Mutating a nanobody against a bacterial SgcJ/EcaC family oxidoreductase

A lone histidine marks this site on the target, an SgcJ/EcaC family oxidoreductase. It sits in a loop between two strands, near a helical stretch that mixes acidic and hydrophobic side chains. All structures and binding changes described here were predicted by computation, and none was measured.

Target sequence: MAVEKLYDDAWNQGDAGMLSSFFTPDAVIINPHGEVVEGRDEFKDLMGSLFLSRFKGSIHESKILRIHFLQGGVAVVDGEATVTEMSEQGDRSVTVVRFTDVMVKDSGRWLISDTRAYVFAPNQQS

Starting nanobody: QVQLQESGGGLVQAGGSLRLSCAASGSTRLIFIMGWYRQAPGKEREFVAGITRLGITNYADSVKGRFTISRDNAKNTVYLQMNSLKPEDTAVYYCAVSLDFFGTTPSRDEESWNYWGQGTQVTVSS

Here is the predicted structure of the unmutated complex.
Amino acid sequence: MAVEKLYDDAWNQGDAGMLSSFFTPDAVIINPHGEVVEGRDEFKDLMGSLFLSRFKGSIHESKILRIHFLQGGVAVVDGEATVTEMSEQGDRSVTVVRFTDVMVKDSGRWLISDTRAYVFAPNQQS
Amino acid sequence: QVQLQESGGGLVQAGGSLRLSCAASGSTRLIFIMGWYRQAPGKEREFVAGITRLGITNYADSVKGRFTISRDNAKNTVYLQMNSLKPEDTAVYYCAVSLDFFGTTPSRDEESWNYWGQGTQVTVSS
């Protein structure tokens, strides 16, 4: 499925309009701590601000781990996103997060209706 | 498109208390993290405390146990209760907000904060 690659391309160009276009208008996006962004327009506003601040010049790379097709043009996609950020001093930071997307096929296009970003619970420490 | 207004600063004797407030107005629905920085004369601005919309906090070591950050999400207002004040706490205190939906805890990195207030003076006399 090519949507994740096109998503990466949009992120890496800092193009919030293109990035948000991969979501349904009423999409719901939840981060690992339970914060919620509702709708394509809200996500566009958020990412536009972040591409001018924290994520300026950042690189997003997606790795698809599993695709599970359901009836009725629905798919569940599990993946891993890596965001590489570079400070003005040249310091590099890498963030890895798991995600699960619910995708729906609408007029021949796959769109993200729901995104859940998460990290696995810590294992036993010792 | 976010405006921040601090209040509550002033002159107080060592050992005393002050409560700072900062109200956000404008495009406030994407304010995920609110916080406080301070700058003493001749010093760089330093992180004091931050709080996420869900109540996760981060404190500078120098203020832990003496300062408490809180927020009222309905009023888009962040508070800093400062107890057991020391002359070393004398500084201009700045309110800041971040649109970082993806942050897991309030960042100490100044560049992660999107909007800043004008500052309010706190002076602690010996």
């Amino acid at each position: 499925m090519a949507v994740e690659k096109l998503y990466d391309d949009a992120w890496n160009q800092g193009d919030a309009g293109m990035l948000s276009s991969f979501f349904t208008p009423d999409a719901v996006i939840i981060n690992p701590h339970g914060e919620v962004v509702e709708g394509r327009d809200e996500f566009k506003d958020l990412m536009g601000s972040l591409f001018l601040s924290r994520f300026k010049g950042s690189i997003h790379e997606s790795k698809i781990l599993r695709i599970h097709f359901l009836q009725g043009g629905v798919a569940v996609v599990d993946g891993e996103a890596t965001v590489t950020e570079m400070s003005e001093q040249g310091d590099r930071s890498v963030t890895v997060v798991r995600f699960t997307d619910v995708m729906v096929k609408d007029s021949g296009r796959w769109l993200i209706s729901d995104t859940r970003a998460y990290v696995f619970a810590p294992n036993q420490q010792s | 498109q976010v405006q921040l207004q601090e209040s509550g600063g002033g002159l107080v004797q060592a050992g005393g208390s002050l409560r700072l407030s900062c109200a956000a107005s404008g495009s406030t629905r994407l304010i995920f993290i609110m916080g406080w920085y301070r700058q003493a004369p001749g010093k760089e601005r330093e992180f004091v405390a931050g709080i996420t919309r869900l109540g996760i906090t981060n404190y500078a070591d120098s203020v832990k146990g003496r300062f408490t950050i809180s927020r009222d999400n309905a009023k888009n207002t962040v508070y800093l209760q400062m107890n057991s004040l020391k002359p070393e706490d004398t500084a201009v205190y700045y309110c800041a907000v971040s649109l970082d939906f993806f942050g897991t805890t309030p960042s100490r990195d100044e560049e992660s904060w999107n909007y800043w207030g004008q500052g309010t003076q706190v002076t602690v006399s010996s």

Numbering is sequential along each chain, rather than by an antibody scheme. Mutations always refer to the nanobody, and each candidate was built on and compared with the best design so far.

1. R29K in CDR1 came with R53Y in CDR2. Both arginines had formed salt bridges, R29 with target E42 and D45, and R53 with target E35. The candidate was less likely to bind, by the model, and had no reliable pose. Tyrosine gives up the charge and lysine offers fewer hydrogen bonds, so either could have been responsible.

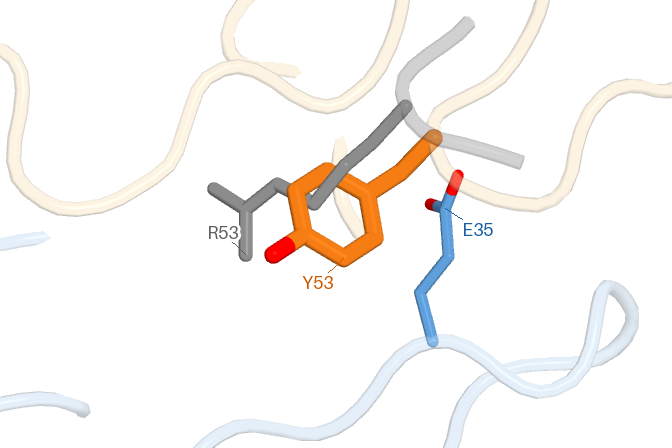
R53Y beside target E35, with the old side chain gray, the new one orange and target residues blue. The close-ups each come from a single predicted structure, whose polar contacts are dashed; only those that persist from model to model count as bonds in the text.

2. F101R replaced a CDR3 ring that lay against target I29, I30, N31, E35, V36, V37 and L46, while its backbone hydrogen-bonded to N31. It was predicted to impair binding. The complex could not be placed with confidence, plausibly because a charged group suits this largely hydrophobic pocket poorly.

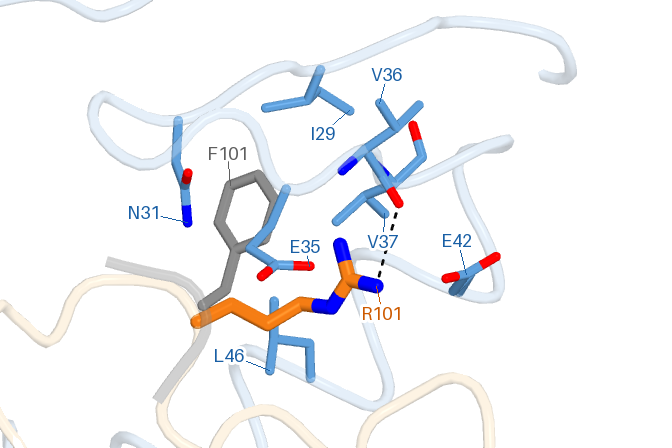
F101R among target I29, N31, E35, V36, V37, E42 and L46.

3. F101Y added a hydroxyl to the same ring, between the target's strands and L46. By the model, this candidate was less likely to bind. No trustworthy pose emerged, but the pocket may lack room or a partner for the hydroxyl.

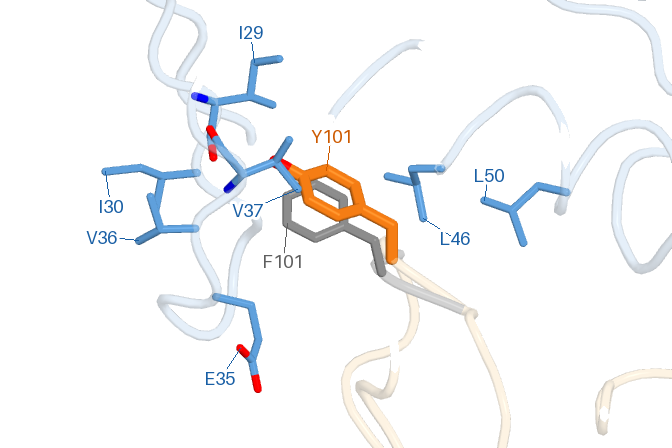
F101Y laid onto the earlier design's pose, with target I29, I30, E35, V36, V37, L46 and L50.

4. F102V shortened the next CDR3 residue, which had rested on target M47, L50 and F55. The mutation was predicted to impair binding and left the pose uncertain. Valine probably covered too little of that hydrophobic patch.

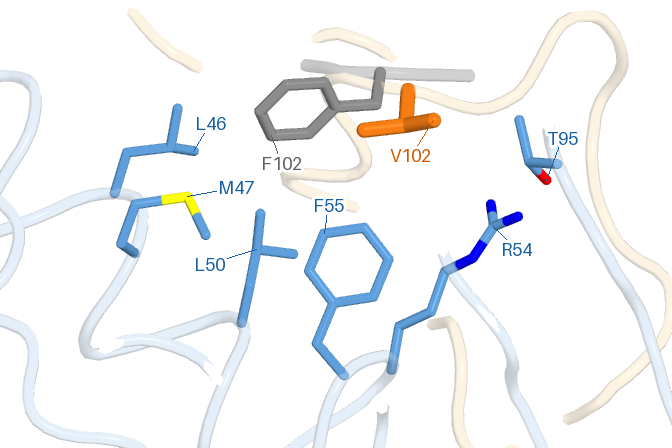
F102V with target L46, M47, L50, R54, F55 and T95.

5. E111H changed a CDR3 glutamate that sat close to the like charge of target E88. It was predicted to improve binding and was carried forward. The histidine lay against target S53, while nanobody L54 lost contact with target G34. Relief of charge repulsion was the likeliest explanation.

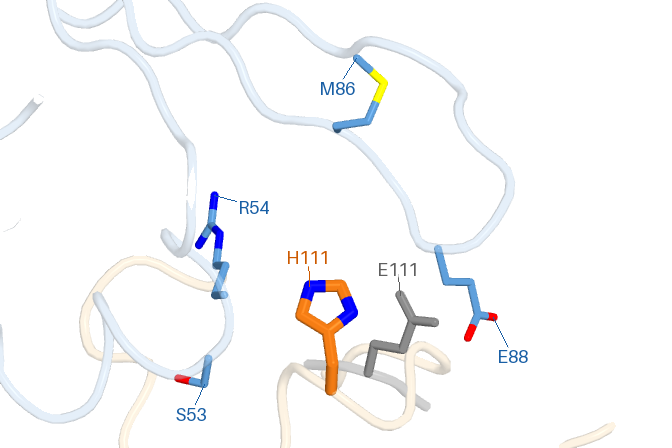
E111H near target S53, R54, M86 and E88.

6. R53Q and F102L altered both the salt bridge to target E35 and the ring on target M47, L50 and F55. The candidate was far less likely to bind, by the model, and gave no dependable pose. Losing the charge, the aromatic surface or both could explain it.

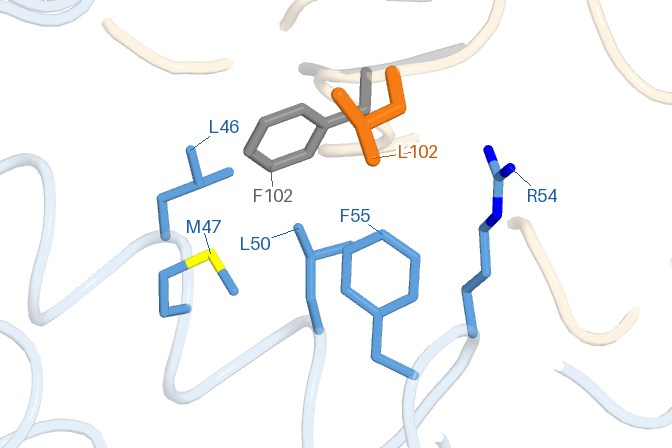
F102L with target L46, M47, L50, R54 and F55.

7. G103A added a methyl group in CDR3, where glycine had only grazed target H33 and R54. Predicted binding was about the same, so glycine stayed. Alanine made equally little contact, although nanobody D100 picked up target L50. The methyl seemed tolerated without being useful.

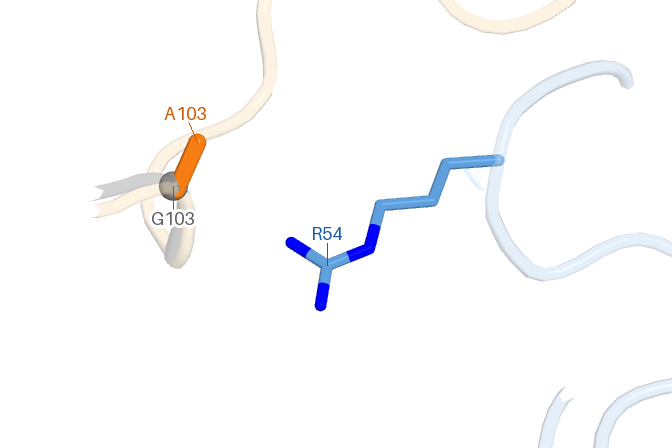
G103A beside target R54.

8. L54F enlarged a CDR2 residue lying on target H33 and E35. The model found binding about as likely as before, and leucine was retained. The ring touched the same two residues. Nanobody R29 and H111 gained hydrogen bonds involving the backbone, to target V36 and E88 respectively, while nanobody L30 left target D45. Extra bulk apparently brought no net benefit.

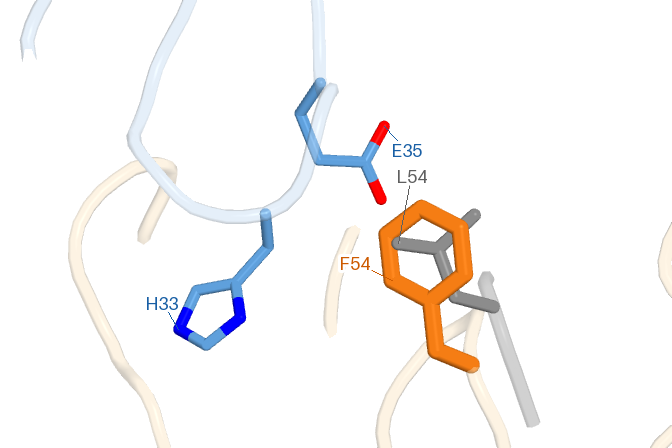
L54F against target H33 and E35.

9. G103N and N114D changed two CDR3 residues: the glycine skimming target H33 and R54, and an asparagine hydrogen-bonded to target S53. Together they were predicted to impair binding severely. With no reliable pose, the cause stayed open. Aspartate cannot donate a side-chain hydrogen bond, and asparagine at 103 might have crowded the loop.

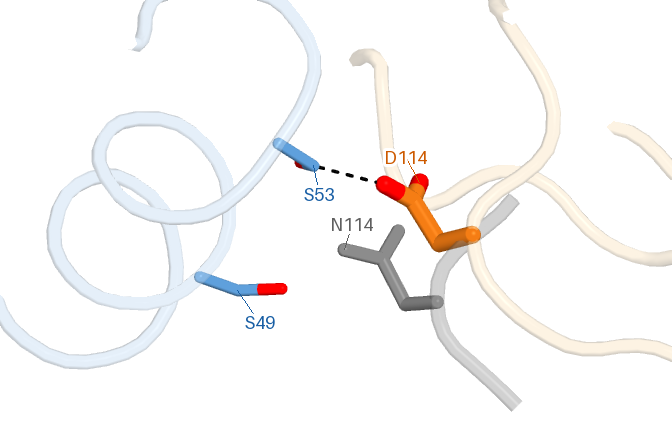
N114D near target S49 and S53.

10. L99T put a small polar residue in CDR3, where leucine had scarcely reached target L46, S49 and L50. Predicted binding was essentially unchanged, and the mutation was dropped. Threonine touched and hydrogen-bonded to target S49, and nanobody N114 also bonded to that serine. New hydrogen bonds may only repay the cost of displacing water.

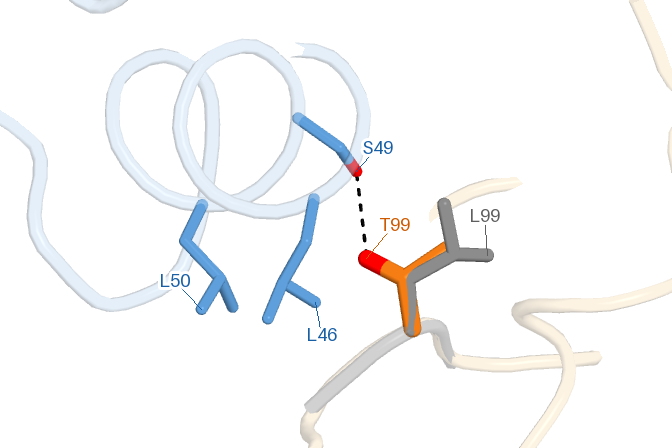
L99T with target L46, S49 and L50.

11. L99H replaced the same leucine, at the fringe of target L46, S49 and L50. This candidate was more likely to bind, by the model, and became the best design so far. Histidine touched and hydrogen-bonded to target S49, and nanobody H111 gained contact with target R54. Threonine had made that hydrogen bond too, so the ring's shape or its effect on the loop may have mattered more.

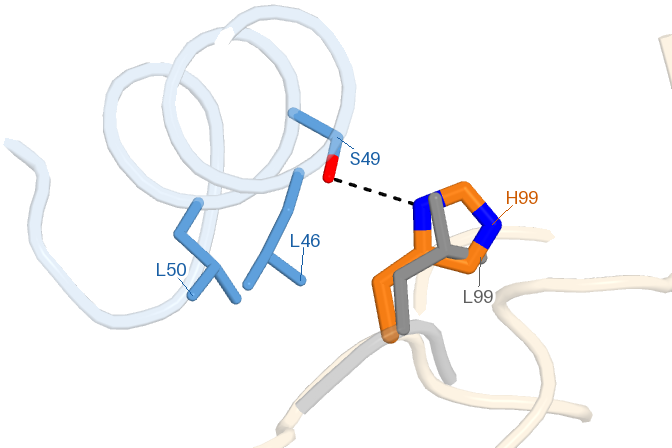
L99H with target L46, S49 and L50.

12. F32G removed a CDR1 ring from target E35, while F101Y again altered the ring between the target's strands and L46. The pair was predicted to impair binding greatly, and no confident placement was found. F101Y had already been unfavorable alone, and losing the other ring probably added to the damage.

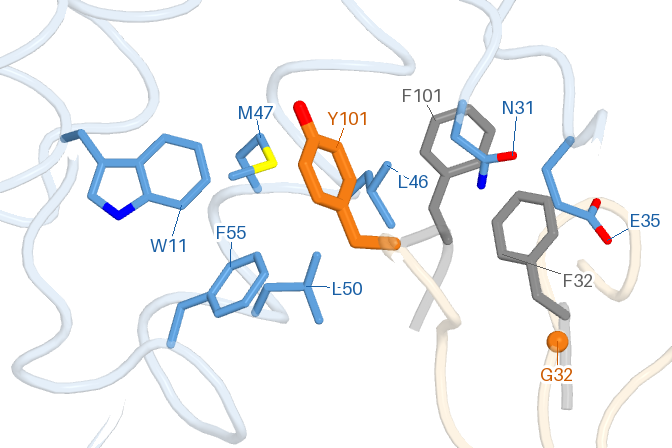
F101Y and F32G with target W11, N31, E35, L46, M47, L50 and F55.

13. L54R changed the CDR2 leucine on target H33 and E35, and S112N changed a CDR3 serine that just brushed target R54. They were predicted to improve binding, and both were kept. The new arginine lay on target H33 and hydrogen-bonded to its backbone. N112 settled against target R54, a contact nanobody H111 lost. Either new interaction could have supplied the gain.

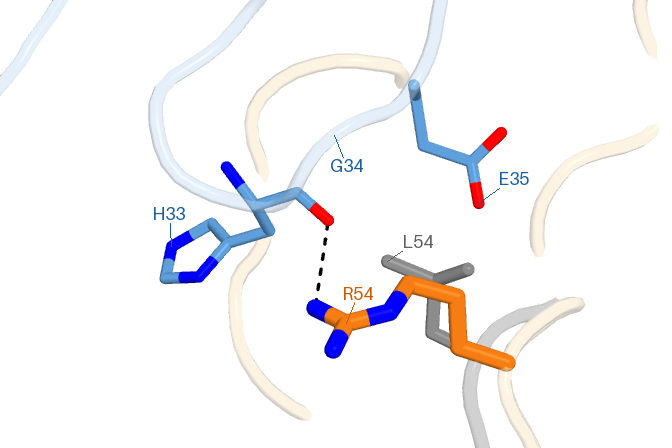
L54R beside target H33, G34 and E35.

14. F32L swapped the CDR1 ring on target E35 for leucine. By the model, the candidate was much less likely to bind. Leucine still touched E35, but nanobody H99 lost its hold on target S49 and L30 left target D45. Nanobody R29 gained contacts with target E38 and the V36 backbone. The ring may therefore have helped position the surrounding loops.

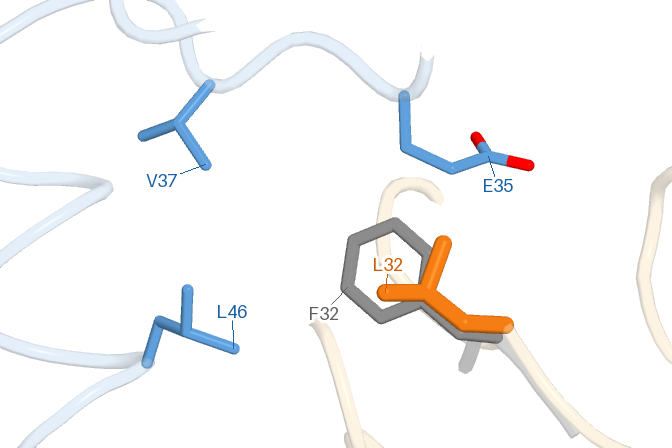
F32L with target E35, V37 and L46.

15. R54I replaced the nanobody arginine bonded to the target H33 backbone, and N114H replaced the asparagine bonded to target S53. The combination was predicted to impair binding. Isoleucine still touched H33 but lost the hydrogen bond. H114 bonded to target S49 and S53, and nanobody N112 to the target R54 backbone, yet nanobody D109 moved near target E88. The lost bond and the approach of like charges may have outweighed those gains.

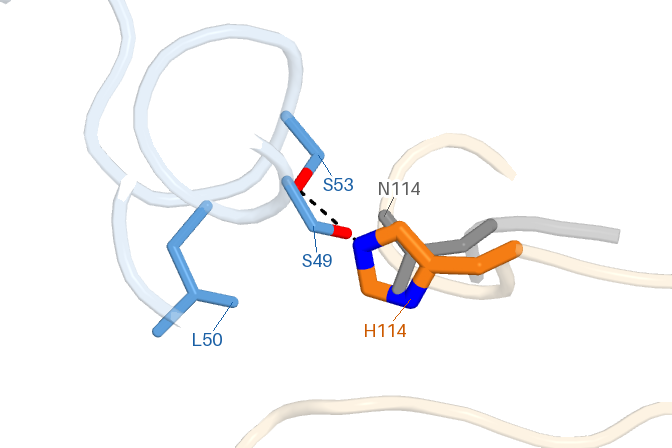
N114H with target S49, L50 and S53.

16. G103F and T104D changed the CDR3 glycine at the edge of target H33 and R54 and the threonine resting on H33. The candidate was less likely to bind, by the model. F103 reached target R54, F55 and T95, and D104 still touched H33, but nanobody D100 no longer packed against target R54. The bulk may have displaced the loop, though the added charge could also have hurt.

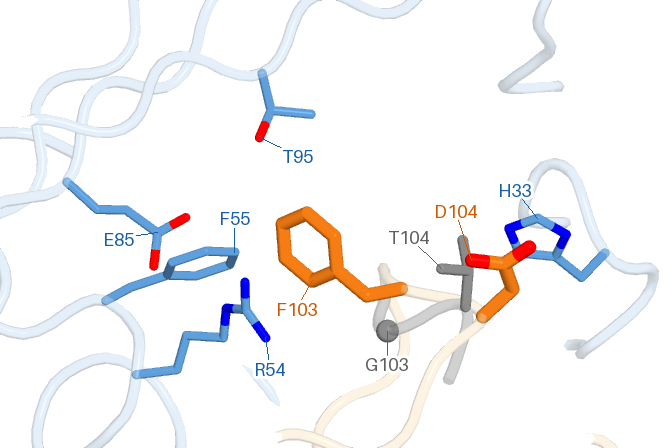
G103F and T104D with target H33, R54, F55, E85 and T95.

17. F102S put a small polar side chain where the ring had covered target M47, L50 and F55. It was predicted to impair binding sharply. Those contacts gave way to a backbone hydrogen bond with target H33. Nanobody R54 also stopped packing on H33, and F101 lost target V36. Uncovering the hydrophobic patch seemed to loosen other parts of the interface.

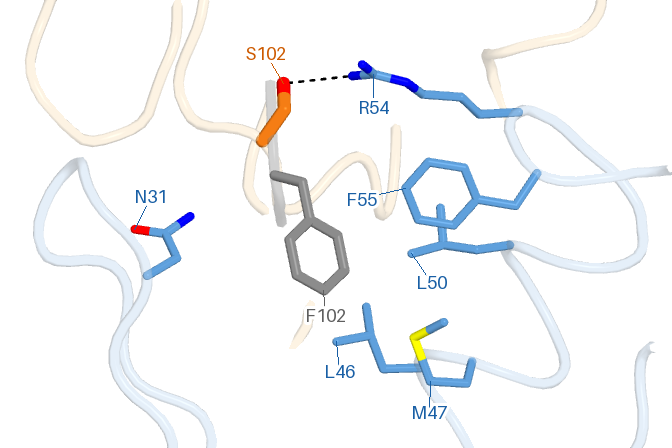
F102S with target N31, L46, M47, L50, R54 and F55.

The best design overall was candidate 13, carrying L54R, L99H, E111H and S112N. By the model, it was far more likely to bind than the starting nanobody, and its interface was predicted with confidence.

Final nanobody: QVQLQESGGGLVQAGGSLRLSCAASGSTRLIFIMGWYRQAPGKEREFVAGITRRGITNYADSVKGRFTISRDNAKNTVYLQMNSLKPEDTAVYYCAVSHDFFGTTPSRDEHNWNYWGQGTQVTVSS

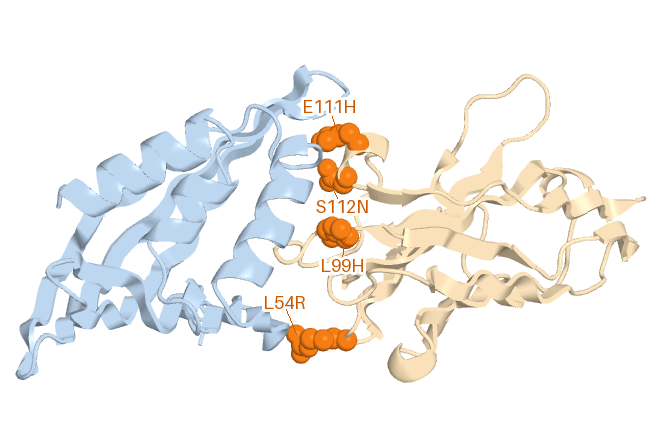
The final complex, with the target pale blue, the nanobody pale orange and side chains that differ from the start as orange spheres.

For this target, the predictions favored a core of two CDR3 phenylalanines: F101 between the target's strands and L46, and F102 on target M47, L50 and F55. Polar replacements fared poorly at both, as did smaller ones at 102. Nanobody F32 also needed its ring, despite its modest contact with target E35.

Around that core, the favored design paired charges: nanobody R29 with target E42, nanobody R53 with target E35, and nanobody D100 with target R54, although none was tested alone. At the rim, the predictions preferred histidine at nanobody 99 facing target S49, and histidine over glutamate at 111 near target E88. Arginine at nanobody 54 and asparagine at 112 were favored as a pair, while combinations that enlarged G103 or replaced N114 did worse. The predictions argued against shrinking the aromatic side chains, placing an acid near target E88, or assuming that an extra hydrogen bond will help.